# Designing an antibody Fv against a bacterial thioredoxin protein

The target is a thioredoxin protein from Alphaproteobacteria, possibly just one domain of it. The site lies toward the C-terminal end of the sequence, across helices and a connecting loop.

Target sequence: MLKKLDQIEEARKLGDPVALERELAANPDNHEARLKLAKILNVEGRRDEAAEHLLQIMRKDRAFDDDGARRQLLQFFEVWGFKDPATVAARRKLSAMLFS

Starting Fv: VH: QVQLVQSGAEVKKPGSSVKVSCKASGYTFKSGDYHWVRQAPGQGLEWMGEIYVDLGTADYNQRFKGRVTITADESTSTAYMELSSLRSEDTAVYYCARDESDNMFTIDIWGQGTLVTVSS VL: DIVMTQTPLSLSVTPGQPASISCRSSQSLLESSGYTLIHWYLQKPGQSPQLLIYEVSNRASGVPDRFSGSGSGTDFTLKISRVEAEDVGVYYCMQMSPDENTFGQGTKLEIK

In silico complex, binder last:
Amino acid sequence: MLKKLDQIEEARKLGDPVALERELAANPDNHEARLKLAKILNVEGRRDEAAEHLLQIMRKDRAFDDDGARRQLLQFFEVWGFKDPATVAARRKLSAMLFS
Amino acid sequence: QVQLVQSGAEVKKPGSSVKVSCKASGYTFKSGDYHWVRQAPGQGLEWMGEIYVDLGTADYNQRFKGRVTITADESTSTAYMELSSLRSEDTAVYYCARDESDNMFTIDIWGQGTLVTVSS
Amino acid sequence: DIVMTQTPLSLSVTPGQPASISCRSSQSLLESSGYTLIHWYLQKPGQSPQLLIYEVSNRASGVPDRFSGSGSGTDFTLKISRVEAEDVGVYYCMQMSPDENTFGQGTKLEIK
């Protein structure tokens, strides 16, 4: 409950998702923009899309923002629940990435 | 052969802590999630918590109010459960159990159990 | 909290006869988690629990086909079509949901 409210409040400060999508079209490796977009998508209930953006950061630059994409993904899981379908799907993709 | 082998029985005084180990073998340690379940004498099974080794985070039964800590050491393929501020009602057999990543949240392998006796 | 209630708590069965154990959840598991994660375990005397049935109705590897599971919503059942001496022990249902994992209180099966 409280962590969900924190995520909503943070997302409100991150700007316009349409503008972030345009930035990513121009530079797909703009990890900062991708992280912001993931946070906004999460609040909009688009959990699988939010997770996929974080996984893309991890594929390209695991060290970005001091392992920030992974840390953010864990924060999403805490709100979604560890048995939520989006959490399960993201964990399976993360496991495939780490064990490949 | 997939196995979970736990540390031996312990006798503890009230107010102390116990740390039980659970060594996994026969599969890739990081592919598993590890649960801790206890059973007081003559009673049923009580879920204590689990660790998601791939994520490096644990999830706890709130009934233990921060007394339980679950960790893992990937280099030794060993999960640990530490229970602090022990009371006589914590006397139980403590099991570790595995829930593999290809699973559907299904505990399939159990350790042999570790008896912890708390007495003055 | 999701409470799992098993009935009966104790069962005495003549060898060769059927047995049925019920497990009822205080909430619908499908709506709570998006999965129906009901599992059945047998704890034989002096042993660790072992998996019998996972996800309501799937038999674990090596489990005889005389064991079957069924149910939906809040009501789940484990059936043994013909009880054998090796089936003695305590049977537990277990639910797994986003916020908690809970065992039923157990059903002790004995041979008459």
């Amino acid at each position: 409950m409280l962590k969900k409210l924190d995520q909503i409040e943070e997302a409100r400060k991150l700007g316009d998702p349409v503008a972030l999508e345009r930035e990513l079209a121009a530079n797909p490796d703009n990890h900062e923009a991708r992280l912001k977009l993931a946070k906004i998508l999460n609040v909009e209930g688009r959990r699988d899309e939010a997770a996929e953006h974080l996984l893309q950061i991890m594929r390209k630059d695991r060290a970005f923002d001091d392992d920030g994409a992974r840390r953010q993904l864990l924060q999403f899981f805490e709100v979604w629940g560890f048995k939520d379908p989006a959490t399960v799907a993201a964990r399976r993709k993360l496991s495939a990435m780490l064990f490949s | 052969q997939v196995q979970l082998v736990q540390s031996g029985a312990e006798v503890k005084k009230p107010g102390s802590s116990v740390k039980v180990s659970c060594k996994a073998s026969g599969y890739t340690f990081k592919s598993g999630d590890y649960h801790w379940v206890r059973q007081a004498p003559g009673q049923g099974l009580e879920w204590m918590g689990e660790i998601y080794v791939d994520l490096g985070t644990a999830d706890y039964n709130q009934r233990f109010k921060g007394r339980v800590t679950i960790t893992a050491d990937e280099s030794t393929s060993t999960a640990y459960m530490e229970l602090s501020s022990l009371r006589s009602e914590d006397t139980a057999v403590y099991y570790c159990a595995r829930d593999e990543s290809d699973n559907m949240f299904t505990i399939d392998i159990w350790g042999q159990g570790t008896l912890v006796t708390v007495s003055s | 909290d999701i409470v799992m209630t098993q009935t009966p708590l104790s069962l005495s069965v003549t060898p060769g006869q059927p047995a049925s154990i019920s497990c009822r959840s205080s909430q619908s598991l499908l709506e709570s988690s998006g999965y129906t994660l009901i599992h059945w375990y047998l704890q034989k005397p002096g042993q660790s629990p072992q998996l019998l049935i996972y996800e309501v109705s799937n038999r674990a590897s090596g489990v005889p086909d005389r064991f079957s599971g069924s149910g939906s919503g809040t009501d789940f059942t484990l059936k043994i079509s013909r009880v054998e001496a090796e089936d003695v022990g305590v049977y537990y249902c277990m639910q797994m949901s986003p916020d908690e994992n809970t065992f039923g209180q157990g059903t002790k099966l004995e041979i008459k």

All structures and binding outcomes here are computer predictions, not measurements. Numbering is sequential along each chain, without an antibody scheme. Binder residues are marked heavy or light; unmarked residues belong to the target.

## Heavy CDR2 and CDR3

Is heavy Y52D predicted to bind better than the starting design, whose pose is too uncertain to assign contacts? No, it is predicted worse. The mutant also lacks a reliable pose, so contacts cannot explain why.

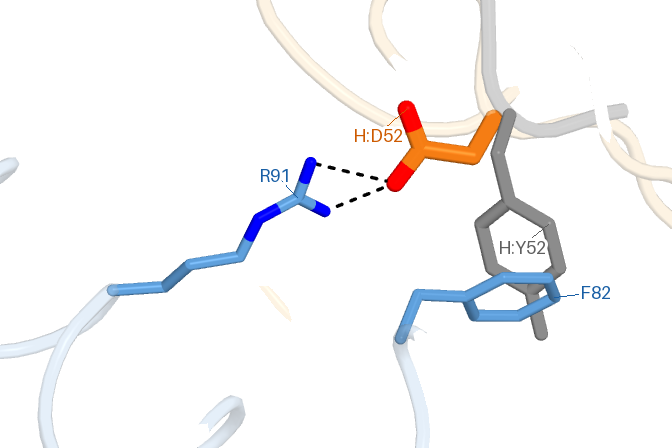
Heavy Y52D near Phe82 and Arg91, with the old binder overlaid on the new pose, the old side chain gray, the new orange and target residues blue. Throughout, dashed lines are the polar contacts of just the one model drawn; only those that persist from model to model count as bonds in the text.

Does heavy Y52I + T57M + F105E hold the target more firmly than the starting design? No, less firmly in the prediction. Its placement is again uncertain, and no single mutation can be blamed.

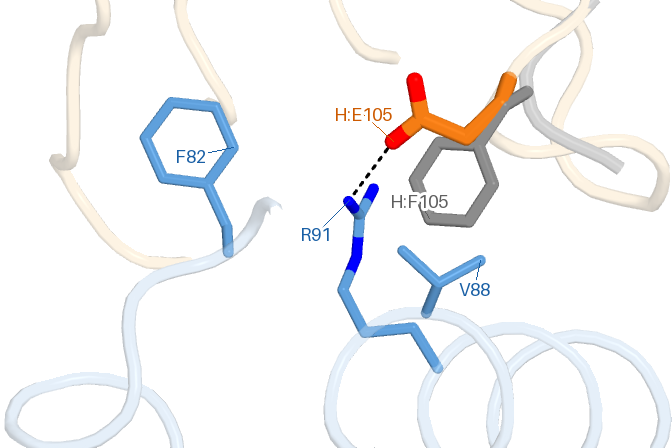
Heavy F105E near Phe82, Val88 and Arg91, with the old binder overlaid on the new pose.

Is heavy S101I + D102Q a better binder than the starting design? Yes, it is predicted better and becomes the best design so far. A credible pose emerges, with heavy Ile101 against Arg91 and Ser95, and heavy Gln102 grazing Arg92, Ser95 and Ala96. Isoleucine may help by covering the hydrocarbon stem of Arg91, though either mutation could be responsible.

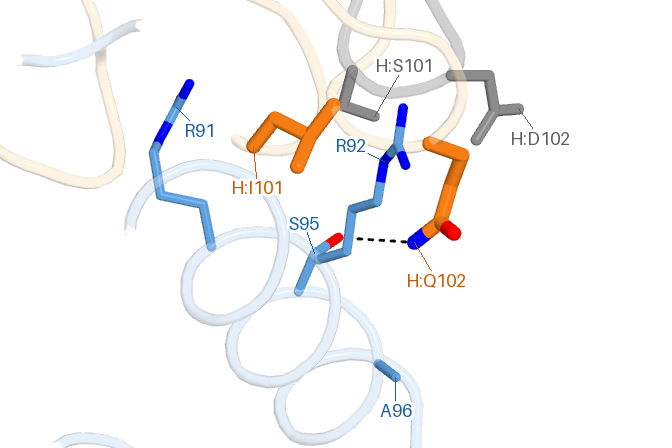
Heavy S101I + D102Q with Arg91, Arg92, Ser95 and Ala96.

## Around Phe82 and Arg91

Heavy Leu55 rests against Phe77, Phe82 and Arg91, heavy Gln102 skims the helix around Ser95, and light Ser33 brushes Lys83 and Pro85. Could heavy L55P + heavy Q102R + light S33F cost some grip? Yes, the predicted grip loosens.

Heavy Pro55 meets Leu74, Glu78 and Phe82, heavy Arg102 grazes Ser95 and Phe99, and light Phe33 lies against Lys83 and Val88. Heavy Glu50 pairs with Lys83, while heavy Asp54 trades its Arg91 salt bridge and Arg70 backbone hydrogen bond for an Arg70 salt bridge. Reduced contact with Arg91 may outweigh the gains.

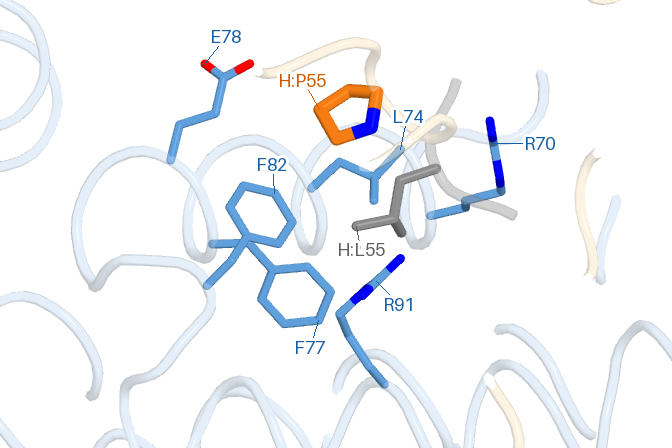
Heavy L55P with Leu74, Phe77, Glu78, Phe82 and Arg91.

Heavy Asp33 forms a salt bridge with Arg91. Does heavy D33W make the binder stick better? No, predicted binding is far worse, with no dependable pose. Tryptophan removes the negative charge and may also be too bulky here.

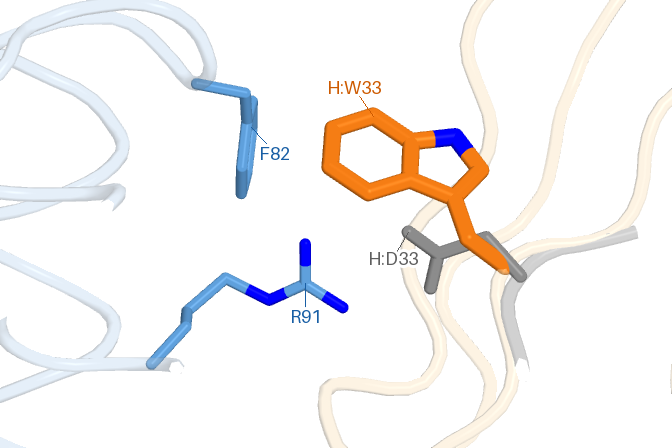
Heavy D33W overlaid on the earlier pose, near Phe82 and Arg91.

Heavy Tyr52 lies against Phe82 and Arg91, heavy Ile101 contacts Arg91 and Ser95, and heavy Gln102 skims the same helix. Is heavy Y52E + I101Q + Q102L predicted to be the better binder? No, it is predicted far worse and cannot be placed reliably. Making two packing residues more polar plausibly strips cover from Arg91.

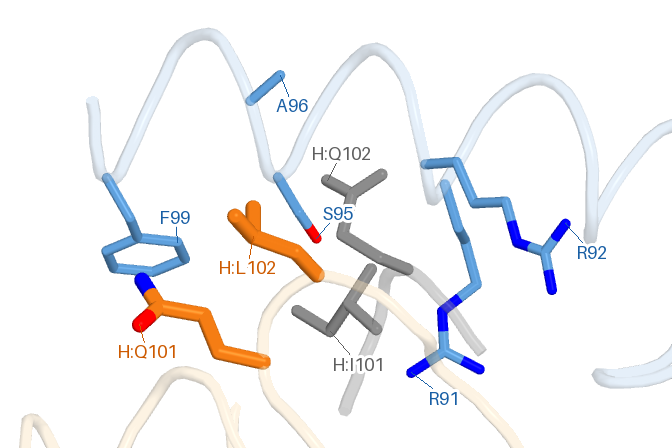
Heavy I101Q + Q102L with Arg91, Arg92, Ser95, Ala96 and Phe99.

Heavy Asp33 and heavy Tyr52 both engage Arg91, while light Ser97 makes a backbone hydrogen bond with Lys83. Does heavy D33T + heavy Y52D + light S97D bind more firmly than the best design so far? No, much less firmly in the prediction. The pose becomes uncertain, perhaps because a salt bridge and an aromatic ring disappear together.

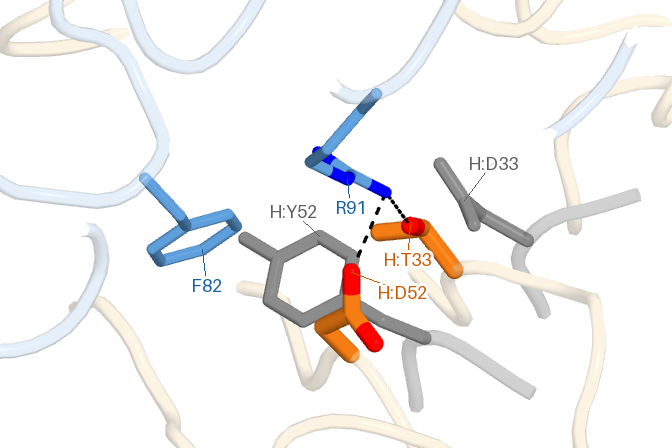
Heavy D33T + Y52D with Phe82 and Arg91.

## The Lys83 loop and neighboring helices

Light Pro98 makes only slight contact with Lys83. Does light P98N give a better binder? Yes, it is predicted better, and the mutation is kept. Light Asn98 forms a backbone hydrogen bond with Lys83, and another shifts from light Ser97 to light Met96. Removing proline's constraint probably lets the loop settle around the lysine.

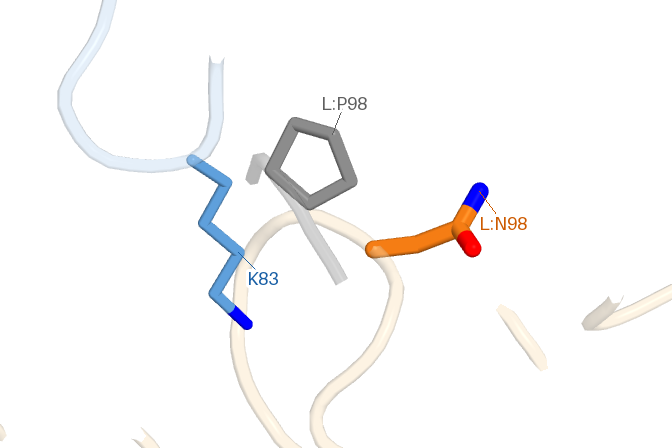
Light P98N with Lys83.

Heavy Asp33 pairs with Arg91, heavy Thr57 contacts Phe82, and heavy Ile101 covers Arg91 and Ser95. Could heavy D33Q + T57L + I101D weaken the hold? Yes, the computed hold weakens.

Heavy Leu57 adds contact with Leu74 and Glu78, but heavy Gln33 offers Arg91 only a hydrogen bond, and heavy Asp101 has no consistent partner. Heavy Met104 leaves Val88 and Arg91 as heavy Phe105 reaches Val88. Poorer enclosure of Arg91 is again a likely cause.

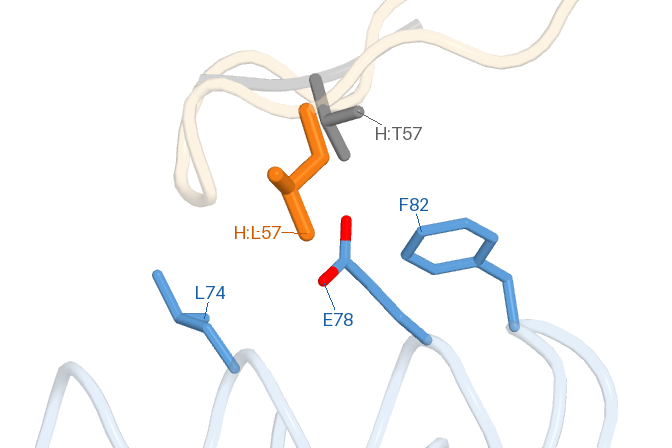
Heavy T57L with Leu74, Glu78 and Phe82.

Heavy Leu55 now nestles among Leu74, Phe77, Phe82 and Arg91, while light Asp99 grazes Lys83. Does heavy L55D + light D99E improve binding? No, predicted binding is far worse, and the pose is unreliable. Burying a charge in a largely hydrophobic patch seems the likelier problem, although the light mutation is not tested separately.

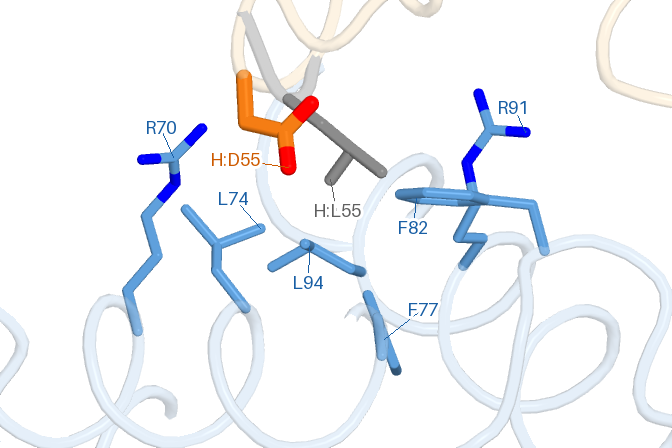
Heavy L55D overlaid on the earlier pose, near Leu74, Phe77, Phe82 and Arg91.

Heavy Ser31 sits against Phe99, whereas heavy Glu50 and light Ser33 have no consistent target contact. Is heavy S31A + heavy E50M + light S33N expected to bind better? Yes, it is predicted better, and all three mutations carry forward.

Light Asn33 rests on Pro85, heavy Ala31 only brushes Phe99, and heavy Met50 has no regular partner. The Pro85 contact may help, but the credit cannot be divided.

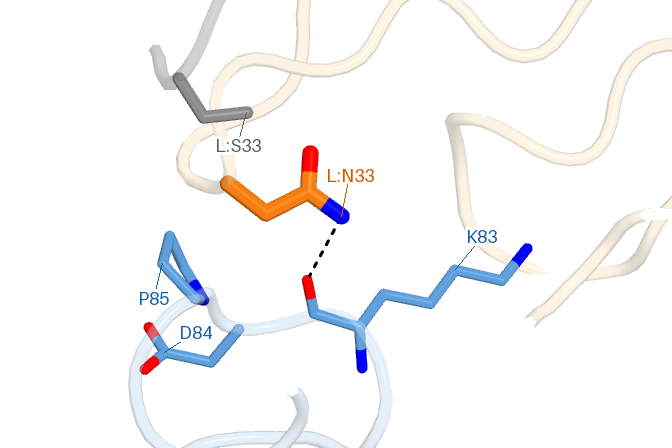
Light S33N near Lys83, Asp84 and Pro85, with the old binder overlaid on the new pose.

## The heavy-chain face

Heavy Thr57 touches Phe82, while heavy Asn103 and heavy Ile107 lack stable target contacts. Does heavy T57I + N103E + I107V bind more firmly than the best design so far? No, about as firmly in the prediction, and it is not kept.

Heavy Ile57 still meets Phe82, and heavy Val107 remains unengaged. Heavy Glu103 grazes Arg92, which also gains backbone hydrogen bonds with heavy Ile101 and heavy Gln102. The contacts do not explain why these additions bring no gain.

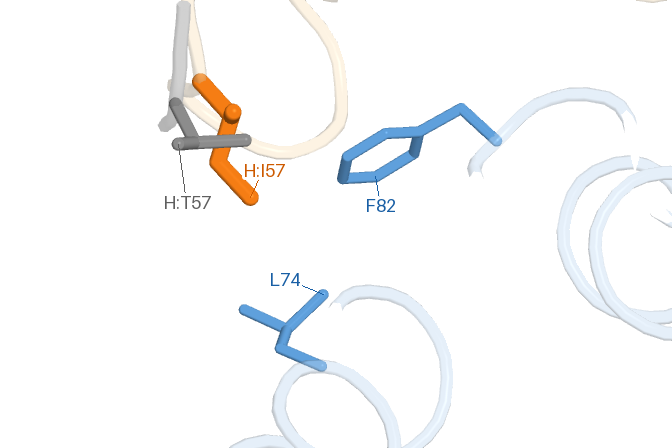
Heavy T57I with Leu74 and Phe82.

Heavy Tyr52 covers Phe82 and Arg91, heavy Asp54 bonds with Arg70 and Arg91, and heavy Thr57 adjoins Phe82. Is heavy Y52D + D54L + T57I a better binder? No, it is predicted to be far poorer.

Heavy Asp52 takes over the Arg91 salt bridge, heavy Leu54 meets Ser95, Leu98 and Phe99, and heavy Ile57 stays on Phe82. Despite some new contacts elsewhere, heavy Leu55 loses Phe82 and heavy Ile101 loses Arg91. A relocated salt bridge apparently cannot make up for the disturbed packing.

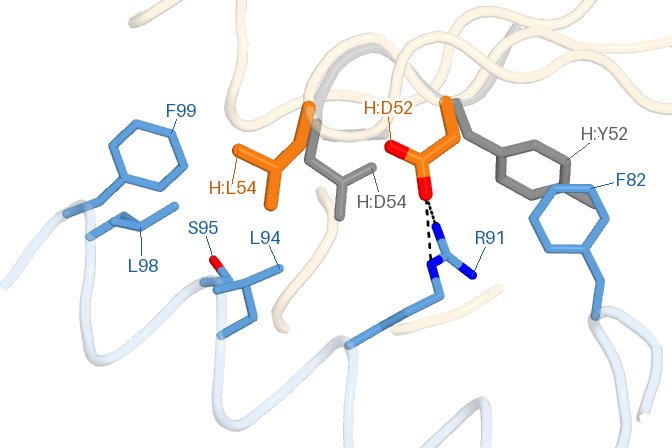
Heavy Y52D + D54L with Phe82, Arg91, Ser95, Leu98 and Phe99.

## The light-chain face

Light Asn101 hydrogen-bonds to Lys83, while heavy Thr106 and light Asp99 have no regular target partner. Could heavy T106G + light D99S + light N101D cost some grip? Yes, the predicted grip loosens greatly.

Light Asp101 forms a salt bridge with Lys83, and the other two positions remain unengaged. However, heavy Phe105 leaves Phe82 and Lys83, and light Met96 loses its backbone bond with Lys83. Glycine might unsettle the heavy loop, though that effect is not isolated.

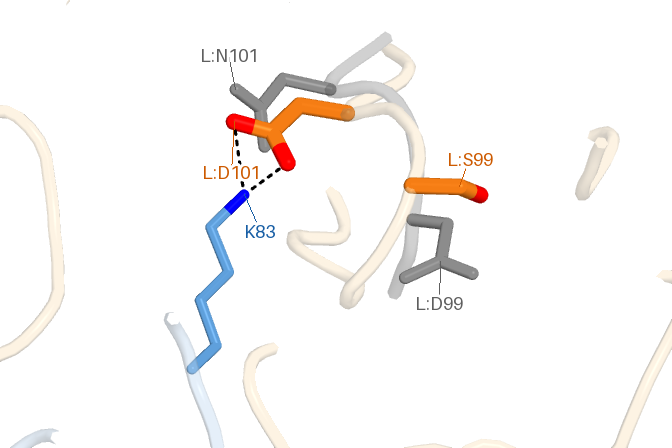
Light D99S + N101D with Lys83.

Heavy Val53 has no consistent target contact, and light Glu31 just reaches Lys83. Does heavy V53P + light E31L make the binder stick better? No, predicted binding is far worse. Neither new residue engages the target, so direct contacts explain little. Proline may distort heavy CDR2, or losing glutamate may reduce attraction to Lys83.

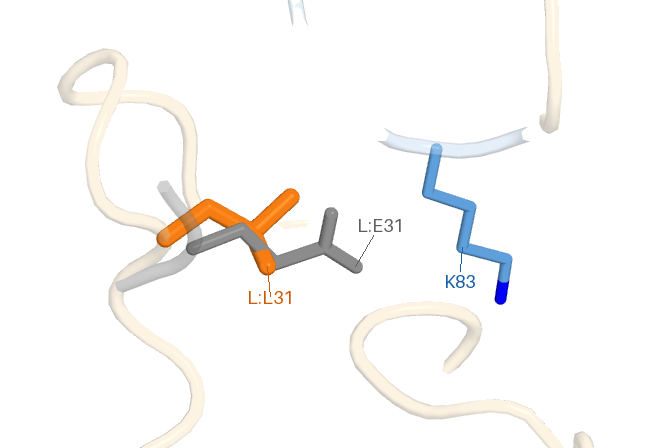
Light E31L with Lys83.

## The whole interface

The best design overall carries heavy S31A + E50M + S101I + D102Q and light S33N + P98N. It is predicted to bind far better than the start, with moderate confidence in its modelled interface.

Final Fv: VH: QVQLVQSGAEVKKPGSSVKVSCKASGYTFKAGDYHWVRQAPGQGLEWMGMIYVDLGTADYNQRFKGRVTITADESTSTAYMELSSLRSEDTAVYYCARDEIQNMFTIDIWGQGTLVTVSS VL: DIVMTQTPLSLSVTPGQPASISCRSSQSLLESNGYTLIHWYLQKPGQSPQLLIYEVSNRASGVPDRFSGSGSGTDFTLKISRVEAEDVGVYYCMQMSNDENTFGQGTKLEIK

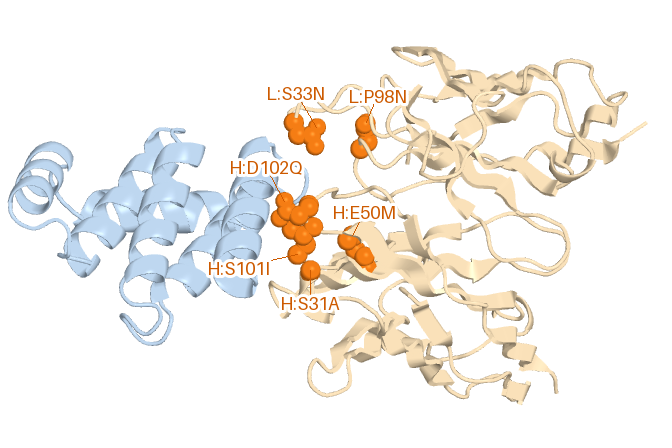
The final complex, with the target pale blue, the binder pale orange and side chains that differ from the start as orange spheres.

The predictions favor a binder that surrounds Arg91 with both charge and packing. Acidic heavy Asp33 and Asp54 supply salt bridges, while aromatic heavy Tyr52 and hydrophobic heavy Leu55, Ile101 and Met104 enclose it. Heavy Leu55 also covers Leu74, Phe77 and Phe82, with heavy Tyr52, Thr57 and Phe105 joining it on Phe82.

At Lys83, they favor backbone hydrogen bonds involving light Met96 and Asn98, alongside neutral, polar light Asn101. Light Asn33 on Pro85 and heavy Lys30 on Phe99 complete the edges.

They disfavor tryptophan at heavy position 33 and acidic replacements for heavy Tyr52. Combined mutants also suggest avoiding polar replacements for heavy Leu55 or Ile101, proline in heavy CDR2, and new salt bridges that come at the expense of existing packing.